A binder to this site on an HTH cro/C1-type domain-containing protein from Alphaproteobacteria faced a problem of mixed chemistry. Leucines and alanines offered nonpolar surface, but they lay among charged side chains and backbone groups that are costly to bury without hydrogen-bond partners. The binder was a nanobody, numbered sequentially along its chain rather than by an antibody scheme. All structures and changes in binding described here were computed, not measured.

Target sequence: MLPVQCRMARVALNLGVRDLAVAAKVSTQTISRFERGDELKPSTIAAIRTALESAGVELIPENGGGPGVRLKKP

Starting nanobody: QVQLVESGGGLVQPGGSLRLSCAASGSTSGIILVGWYRQAPGEQRESVASMRMGGTEYYADSVKGRFTISRDNAKNTVALQMNSLKPEDTAVYYCHARKITSSGNEHYWGQGTQVTVSS

The two are predicted to dock like this:
Amino acid sequence: MLPVQCRMARVALNLGVRDLAVAAKVSTQTISRFERGDELKPSTIAAIRTALESAGVELIPENGGGPGVRLKKP
Amino acid sequence: QVQLVESGGGLVQPGGSLRLSCAASGSTSGIILVGWYRQAPGEQRESVASMRMGGTEYYADSVKGRFTISRDNAKNTVALQMNSLKPEDTAVYYCHARKITSSGNEHYWGQGTQVTVSS
């Protein structure tokens, strides 16, 4: 998961940094650091990704197009 | 921590209209989906209409073109306009919210409001 995909997913879900931090059990500073490109542990990135996916986002890898996100049907 | 209160149910003739309203209160930050479910006697509760907080709307096939979900962000209310009502729309209608939390996704339900469509 790329930093830009995290920000795209949050906006698609209408979540603030605090809302995602609560769901991922990390600090708001951790989310902000990730989204600005700071390195995080892979386990921390996985926790953030799991929170976003459980909220109804699909992460789209770069596969002939750029990386993206898609909202799952509810 | 989220309280949902429905209103607007009642008795109506086939072809009639009703408007349901749902007021949300409490800790509403982190809500990702709001909507309406219904349950008829002896049946499972089913989704009728829902809306993501970004405005994308979803409808059950049985209500498309007849029902419209809307939201008033200033008042934390969600409405369901039900037109061209049929006897098969008879059910208890529940307001629903899905919120992302540290425990995963939490679901909040109102107490329900009865809608009865009969001659």

## Variant 1: position 100

With leucine in place of Ile100 in the binder's CDR3, the nanobody was predicted to grip about as tightly as the starting design, the first running best. Isoleucine had rested on target Leu15 and Ala23, whereas leucine reached Ala23 and Ala55, and binder Arg52 gained a hydrogen bond to the Ala55 backbone. One nonpolar fit apparently substituted for another, and Ile100 stayed.

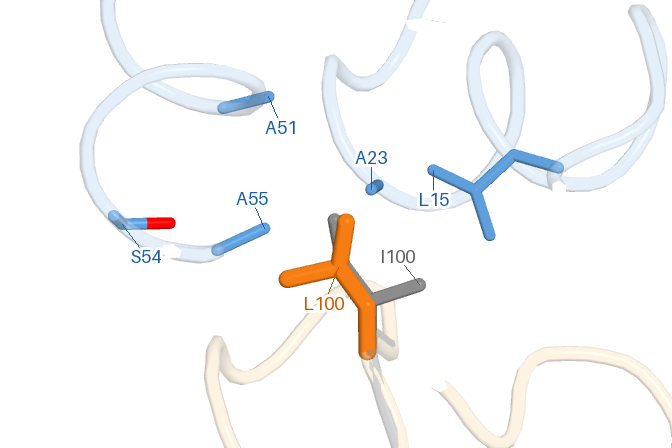
Leucine (orange) in place of binder Ile100 (gray), with target Leu15, Ala23 and Ala55 among the residues in blue. In every panel, a dashed line is a polar contact in that particular model; only those that persist from model to model count as bonds in the text.

## Variant 2: position 33

The predicted outcome for isoleucine in place of Leu33 in CDR1 was a loss against the running best. Leucine had lain against target Pro74, but the variant could not be placed reliably, so its contacts offered no explanation. Leu33 stayed.

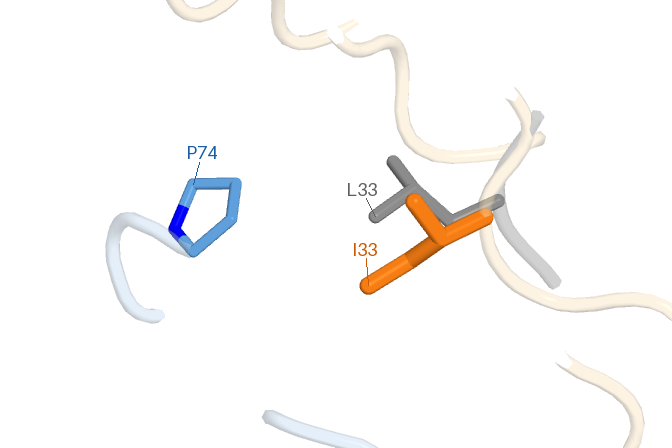
Isoleucine in place of binder Leu33, with target Pro74.

## Variant 3: positions 58 and 98

Valine in place of Tyr58 in CDR2, together with tryptophan in place of Arg98 in CDR3, was predicted to make a far poorer binder than the running best. The tyrosine had covered target Pro74, and the arginine had hydrogen-bonded to the target's Ala55 backbone. No dependable binding geometry emerged, and neither edit could be blamed alone. Both were dropped.

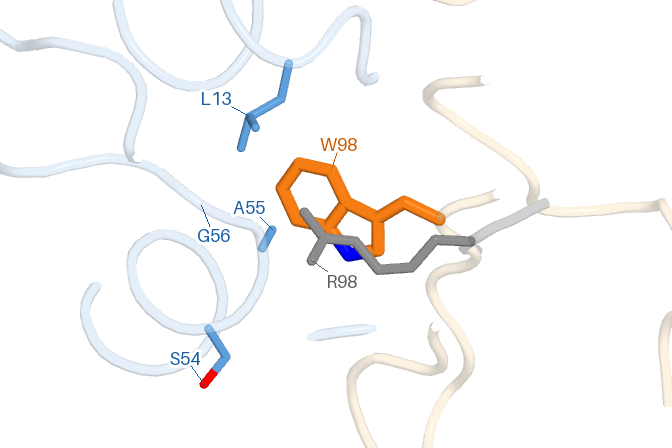
Tryptophan in place of binder Arg98, with target Leu13, Ser54, Ala55 and Gly56.

## Variant 4: position 105

Once valine stood in place of Asn105 in CDR3, the binder was expected to grip more tightly than the running best. Asparagine had hydrogen-bonded to the backbone of target Ser54, while valine simply packed against that residue. Binder Ile100 also reached target Ala55, and binder Arg98 lost its bond there. A hydrogen bond that competes with water often earns little, which may explain why packing served better. This variant became the running best.

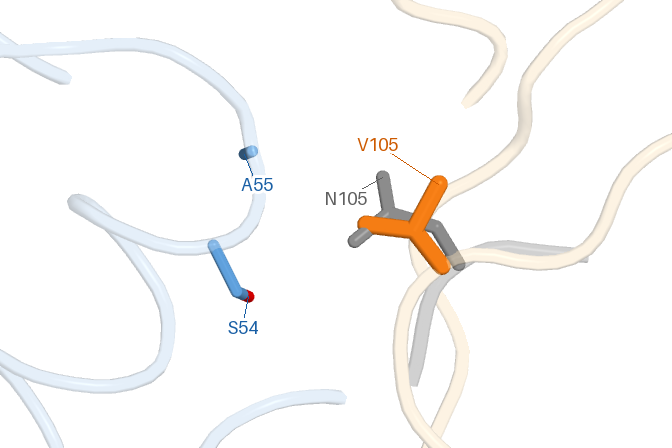
Valine in place of binder Asn105, with target Ser54 and Ala55.

## Variant 5: position 32

For tryptophan in place of Ile32 in CDR1, the computed outcome was a large loss against the running best. Isoleucine had bridged target Leu15 and Ala55. Tryptophan kept only Ala55, which binder Ile100 no longer touched. The broad, rigid ring probably could not settle into a space suited to a compact side chain, and Ile32 was retained.

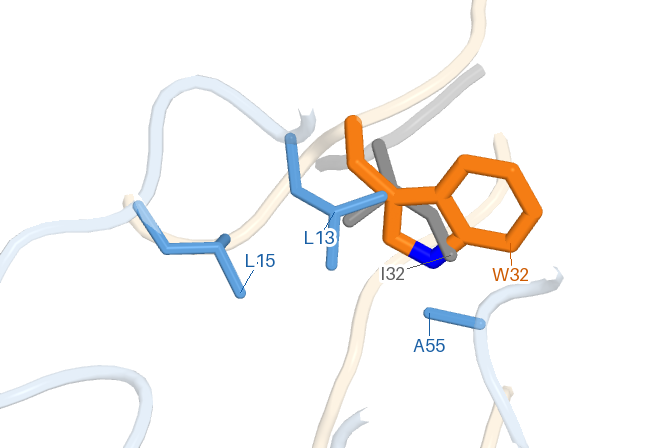
Tryptophan in place of binder Ile32, with target Leu13, Leu15 and Ala55.

## Variant 6: positions 58 and 102

Against the running best, methionine in place of Tyr58 plus valine in place of Ser102 in CDR3 left a much poorer predicted binder. Tyrosine had lain along target Lys73 and Pro74, and serine against target Val22 and Lys25. The variant's placement was too uncertain to interpret, and the two edits could not be separated. Neither was kept.

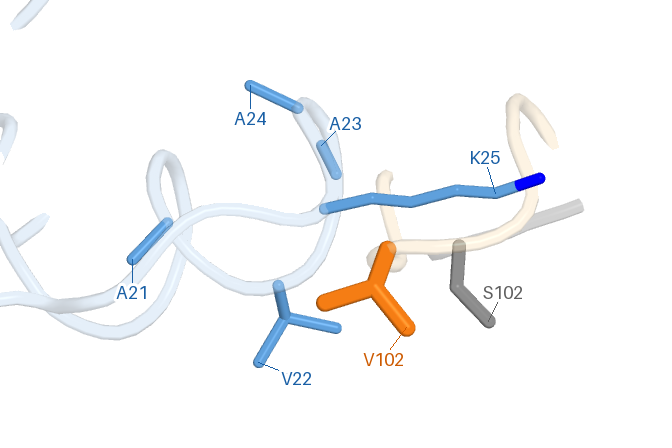
Valine in place of binder Ser102, laid onto the earlier design's pose, with target Val22, Lys25 and their neighbours.

## Variant 7: position 52

With tyrosine in place of Arg52 in CDR2, the modelled grip was tighter than that of the running best. Arginine had packed on target Leu71 and hydrogen-bonded to the target's Lys72 backbone. Tyrosine did both and also reached target Leu13 and Pro74, plausibly because it offers a broad nonpolar face along with a polar tip.

The surroundings shifted too. Binder Ile32 met target Leu13, binder Ser50 met target Pro74, and binder Gly54 formed a backbone-to-backbone hydrogen bond with target Ala12. Binder Met53 and Ile100 eased away from target Asn14 and Ala55, respectively. Tyr52 was carried forward.

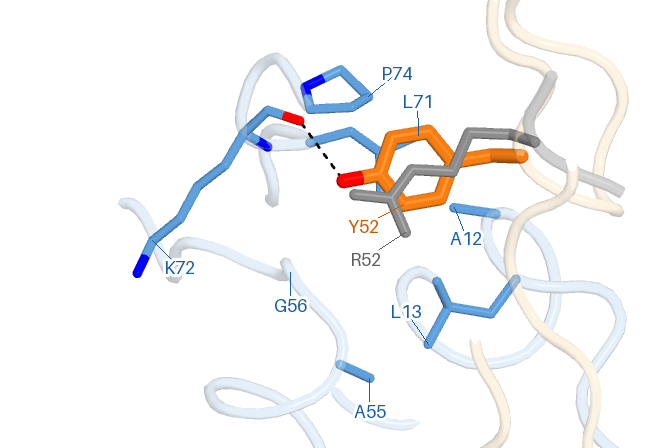
Tyrosine in place of binder Arg52, with target residues including Leu13, Leu71, Lys72 and Pro74.

## Variant 8: position 53

The predicted outcome for glycine in place of Met53 in CDR2 was a gain over the running best. Both residues only grazed target Ala12, Leu13 and Asn14, so contacts did not explain the change. Glycine tolerates unusual backbone angles and may have eased the loop's fit. Gly53 joined the running best.

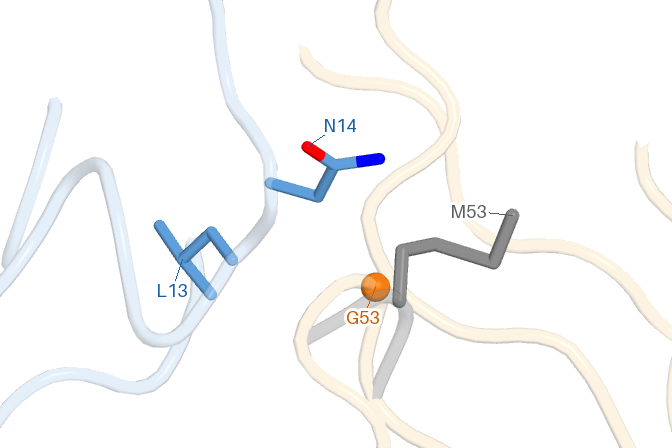
Glycine in place of binder Met53, with target Leu13 and Asn14.

## Variant 9: position 53

Asparagine in place of Gly53 was predicted to leave the binder far poorer than the running best. Where glycine had hardly touched, asparagine packed on target Asn14 and hydrogen-bonded to the backbone of target Leu13 and Asn14. Binder Arg98 also regained its bond to target Ala55.

However, binder Ile32 lost target Leu13, binder Tyr52 lost target Pro74, and the backbone bond between binder Gly54 and target Ala12 disappeared. The new bonds seemed to come at the expense of a better overall fit. Gly53 stayed.

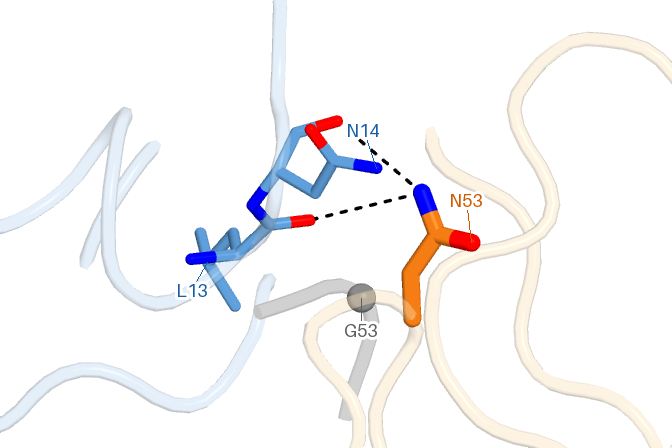
Asparagine in place of binder Gly53, with target Leu13 and Asn14.

## Variant 10: positions 30 and 58

Given methionine in place of Gly30 in CDR1 and phenylalanine in place of Tyr58, the binder was expected to hold the target more tightly than the running best. Glycine had only brushed target Leu15 and Asp19, whereas methionine packed on Asp19 and Val22. Phenylalanine kept tyrosine's contacts with target Lys73 and Pro74 and added Leu71. Binder Arg98 bonded to the target's Ala55 backbone, while binder Ser29 lost its hydrogen bond to target Asp19.

Both edits extended the packing, so neither could take sole credit. Both were carried forward.

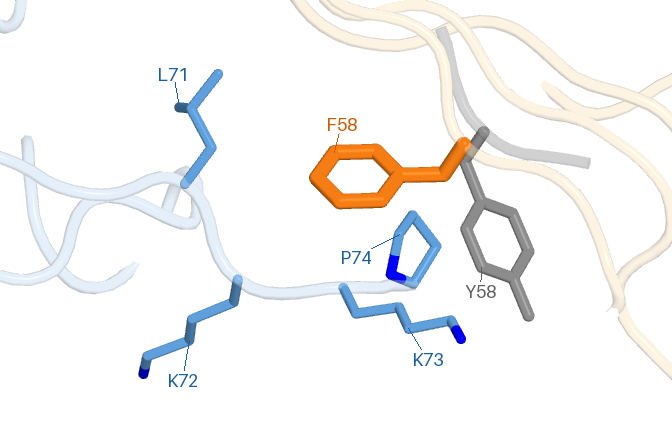
Phenylalanine in place of binder Tyr58, with target Leu71, Lys72, Lys73 and Pro74.

## Variant 11: position 32

For asparagine in place of Ile32, the computed result was a loss relative to the running best. Isoleucine's packing on target Leu13, Leu15 and Ala55 gave way to a hydrogen bond with the Ala55 backbone, and binder Ile100 shifted from target Ala51 to Ala55. A polar amide was probably poor compensation for uncovering the leucines. Ile32 remained.

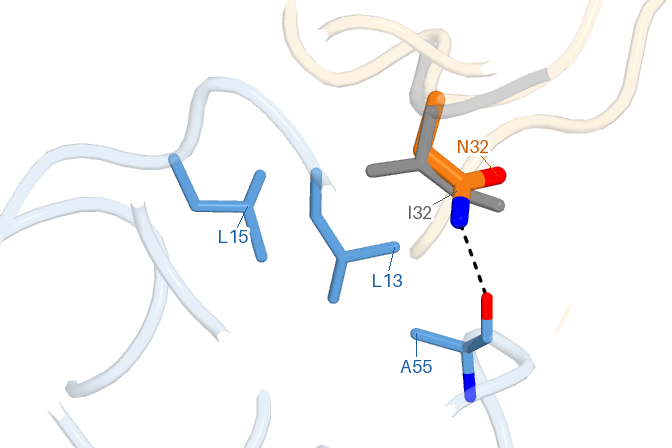
Asparagine in place of binder Ile32, with target Leu13, Leu15 and Ala55.

## Variant 12: position 98

Against the running best, threonine in place of Arg98 left predicted binding essentially unchanged. Arginine's hydrogen bond to the target's Ala55 backbone vanished, threonine found no lasting contact, and binder Ser102 lost target Val22. These interactions therefore seemed to contribute little. Arg98 stayed.

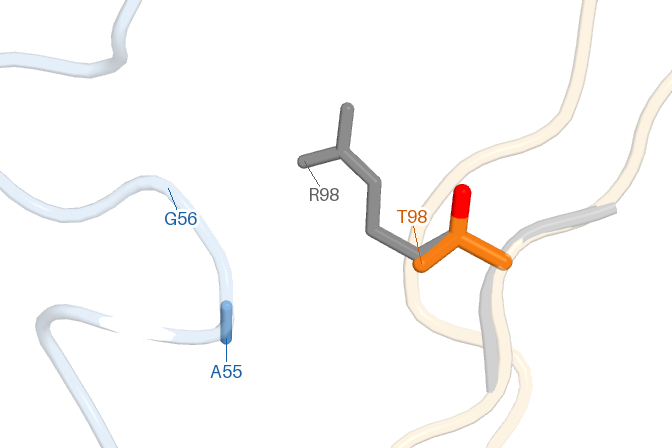
Threonine in place of binder Arg98, with target Ala55 and Gly56.

## Variant 13: position 50

With asparagine in place of Ser50 in CDR2, the modelled grip was about as tight as the running best's. Both small polar residues rested on target Pro74, and the amide found no new partner on the target. Ser50 was kept.

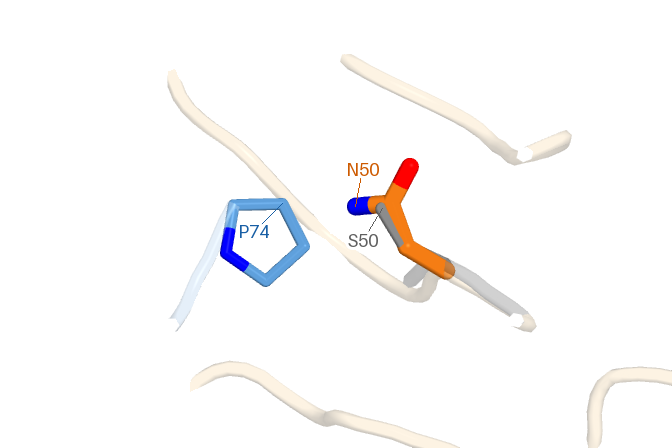
Asparagine in place of binder Ser50, with target Pro74.

## Variant 14: positions 53 and 58

The predicted outcome for leucine in place of Gly53, combined with aspartate in place of Phe58, was a heavy loss against the running best. Glycine had skimmed target Ala12, Leu13 and Asn14, and phenylalanine had covered target Leu71, Lys73 and Pro74. No trustworthy placement was found. Crowding at 53 or a charge on nonpolar surface at 58 could each have been responsible, and both edits were discarded.

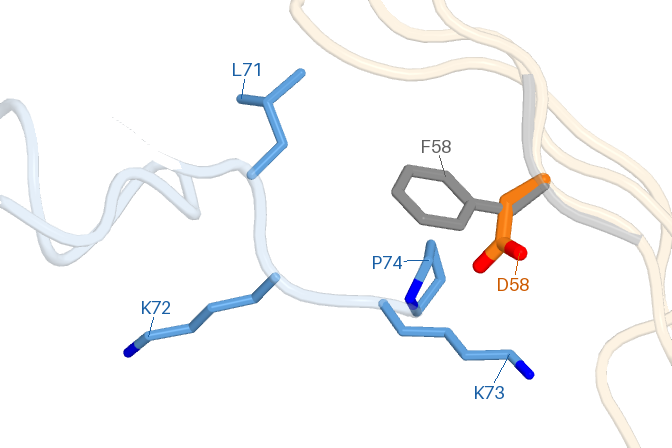
Aspartate in place of binder Phe58, laid onto the earlier design's pose, with target Leu71, Lys72, Lys73 and Pro74.

## Variant 15: position 58

Arginine in place of Phe58 was predicted to yield a much poorer binder than the running best. It kept target Lys73 and Pro74 but gave up Leu71. Binder Ser50 and Tyr52 lost target Pro74 and Leu13, respectively, although binder Ile100 gained target Ala55. Removing the ring probably loosened the CDR2 packing, and a positive charge beside target Lys73 may have added repulsion. Phe58 stayed.

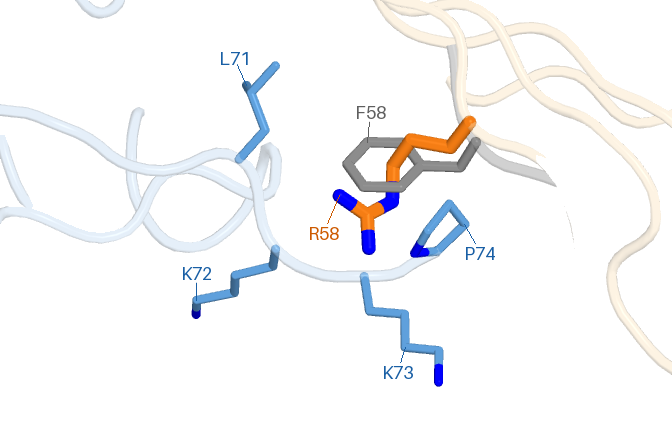
Arginine in place of binder Phe58, with target Leu71, Lys72, Lys73 and Pro74.

## Variant 16: position 98

Once lysine stood in place of Arg98, the binder was expected to grip about as firmly as the running best. Lysine packed against target Ala55 instead of bonding to its backbone. As with threonine, the hydrogen bond appeared dispensable. Arg98 was retained.

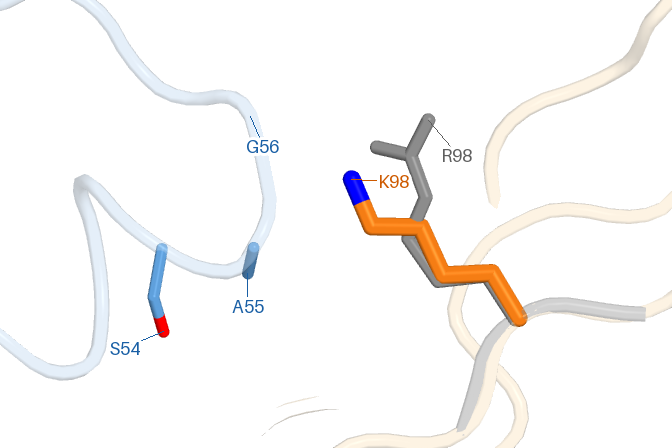
Lysine in place of binder Arg98, with target Ser54, Ala55 and Gly56.

## Variant 17: position 102

For alanine in place of Ser102, the computed comparison with the running best was a wash. Serine had touched target Val22 and Lys25, and alanine kept only Lys25. The hydroxyl and the Val22 contact apparently mattered little. Ser102 remained.

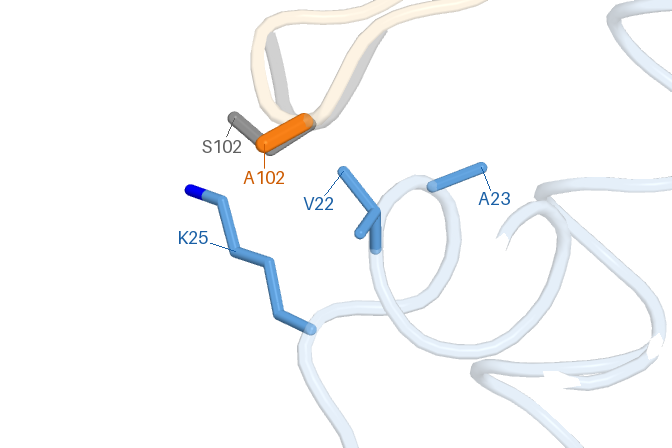
Alanine in place of binder Ser102, with target Val22, Ala23 and Lys25.

## Variant 18: position 33

Against the running best, isoleucine in place of Leu33 left predicted binding about the same. Either residue packed on target Pro74, though with isoleucine binder Arg98 lost its bond to target Ala55. The same edit had been a predicted loss in the starting design, so the intervening edits may have made the interface more forgiving. Leu33 stayed.

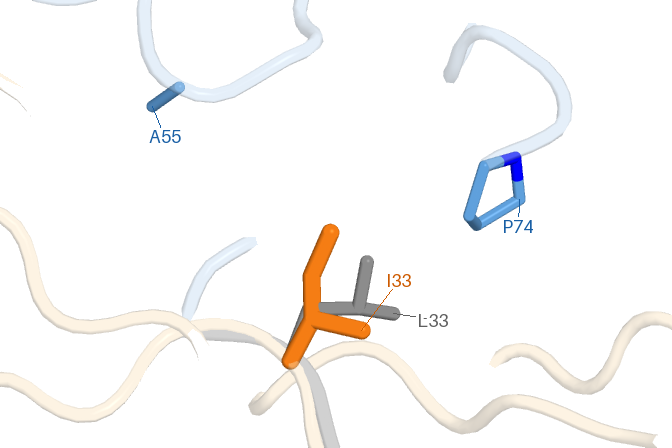
Isoleucine in place of binder Leu33, with target Ala55 and Pro74.

## What the target wanted

The best design overall was variant 10, which carried Met30, Tyr52, Gly53, Phe58 and Val105. It was predicted to bind far better than the starting nanobody, with a confidently modelled interface.

Final sequence: QVQLVESGGGLVQPGGSLRLSCAASGSTSMIILVGWYRQAPGEQRESVASMYGGGTEFYADSVKGRFTISRDNAKNTVALQMNSLKPEDTAVYYCHARKITSSGVEHYWGQGTQVTVSS

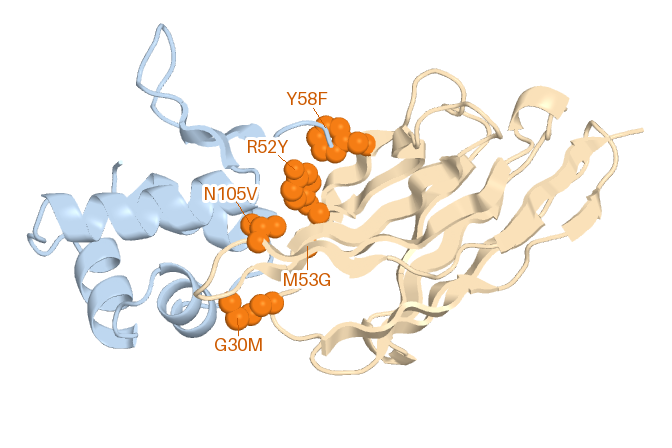
The final complex, with the target in pale blue, the binder in pale orange and the side chains that differed from the start as orange spheres.

The predictions favored aromatic rings at binder positions 52 and 58, covering target Leu71 and Pro74, with Tyr52 also reaching target Leu13 and bonding to the Lys72 backbone. They favored glycine at 53, next to binder Gly54's backbone bond with target Ala12. Compact nonpolar side chains suited the rest: isoleucine at 32 against target Leu13, Leu15 and Ala55, isoleucine or leucine at 100 near target Ala23, and valine at 105 against target Ser54. Methionine at 30 fitted against target Asp19 and Val22, though it was never tested alone. Binder positions 50, 98 and 102 tolerated the single edits tried, as did 33 in the later design.

The predictions argued against a bulky ring or a polar amide at 32, asparagine at 53, and arginine at 58, beside a target lysine that already had the binder's framework Lys64 nearby. Above all, they disfavored gaining hydrogen bonds at the cost of packing on the target's leucines and proline.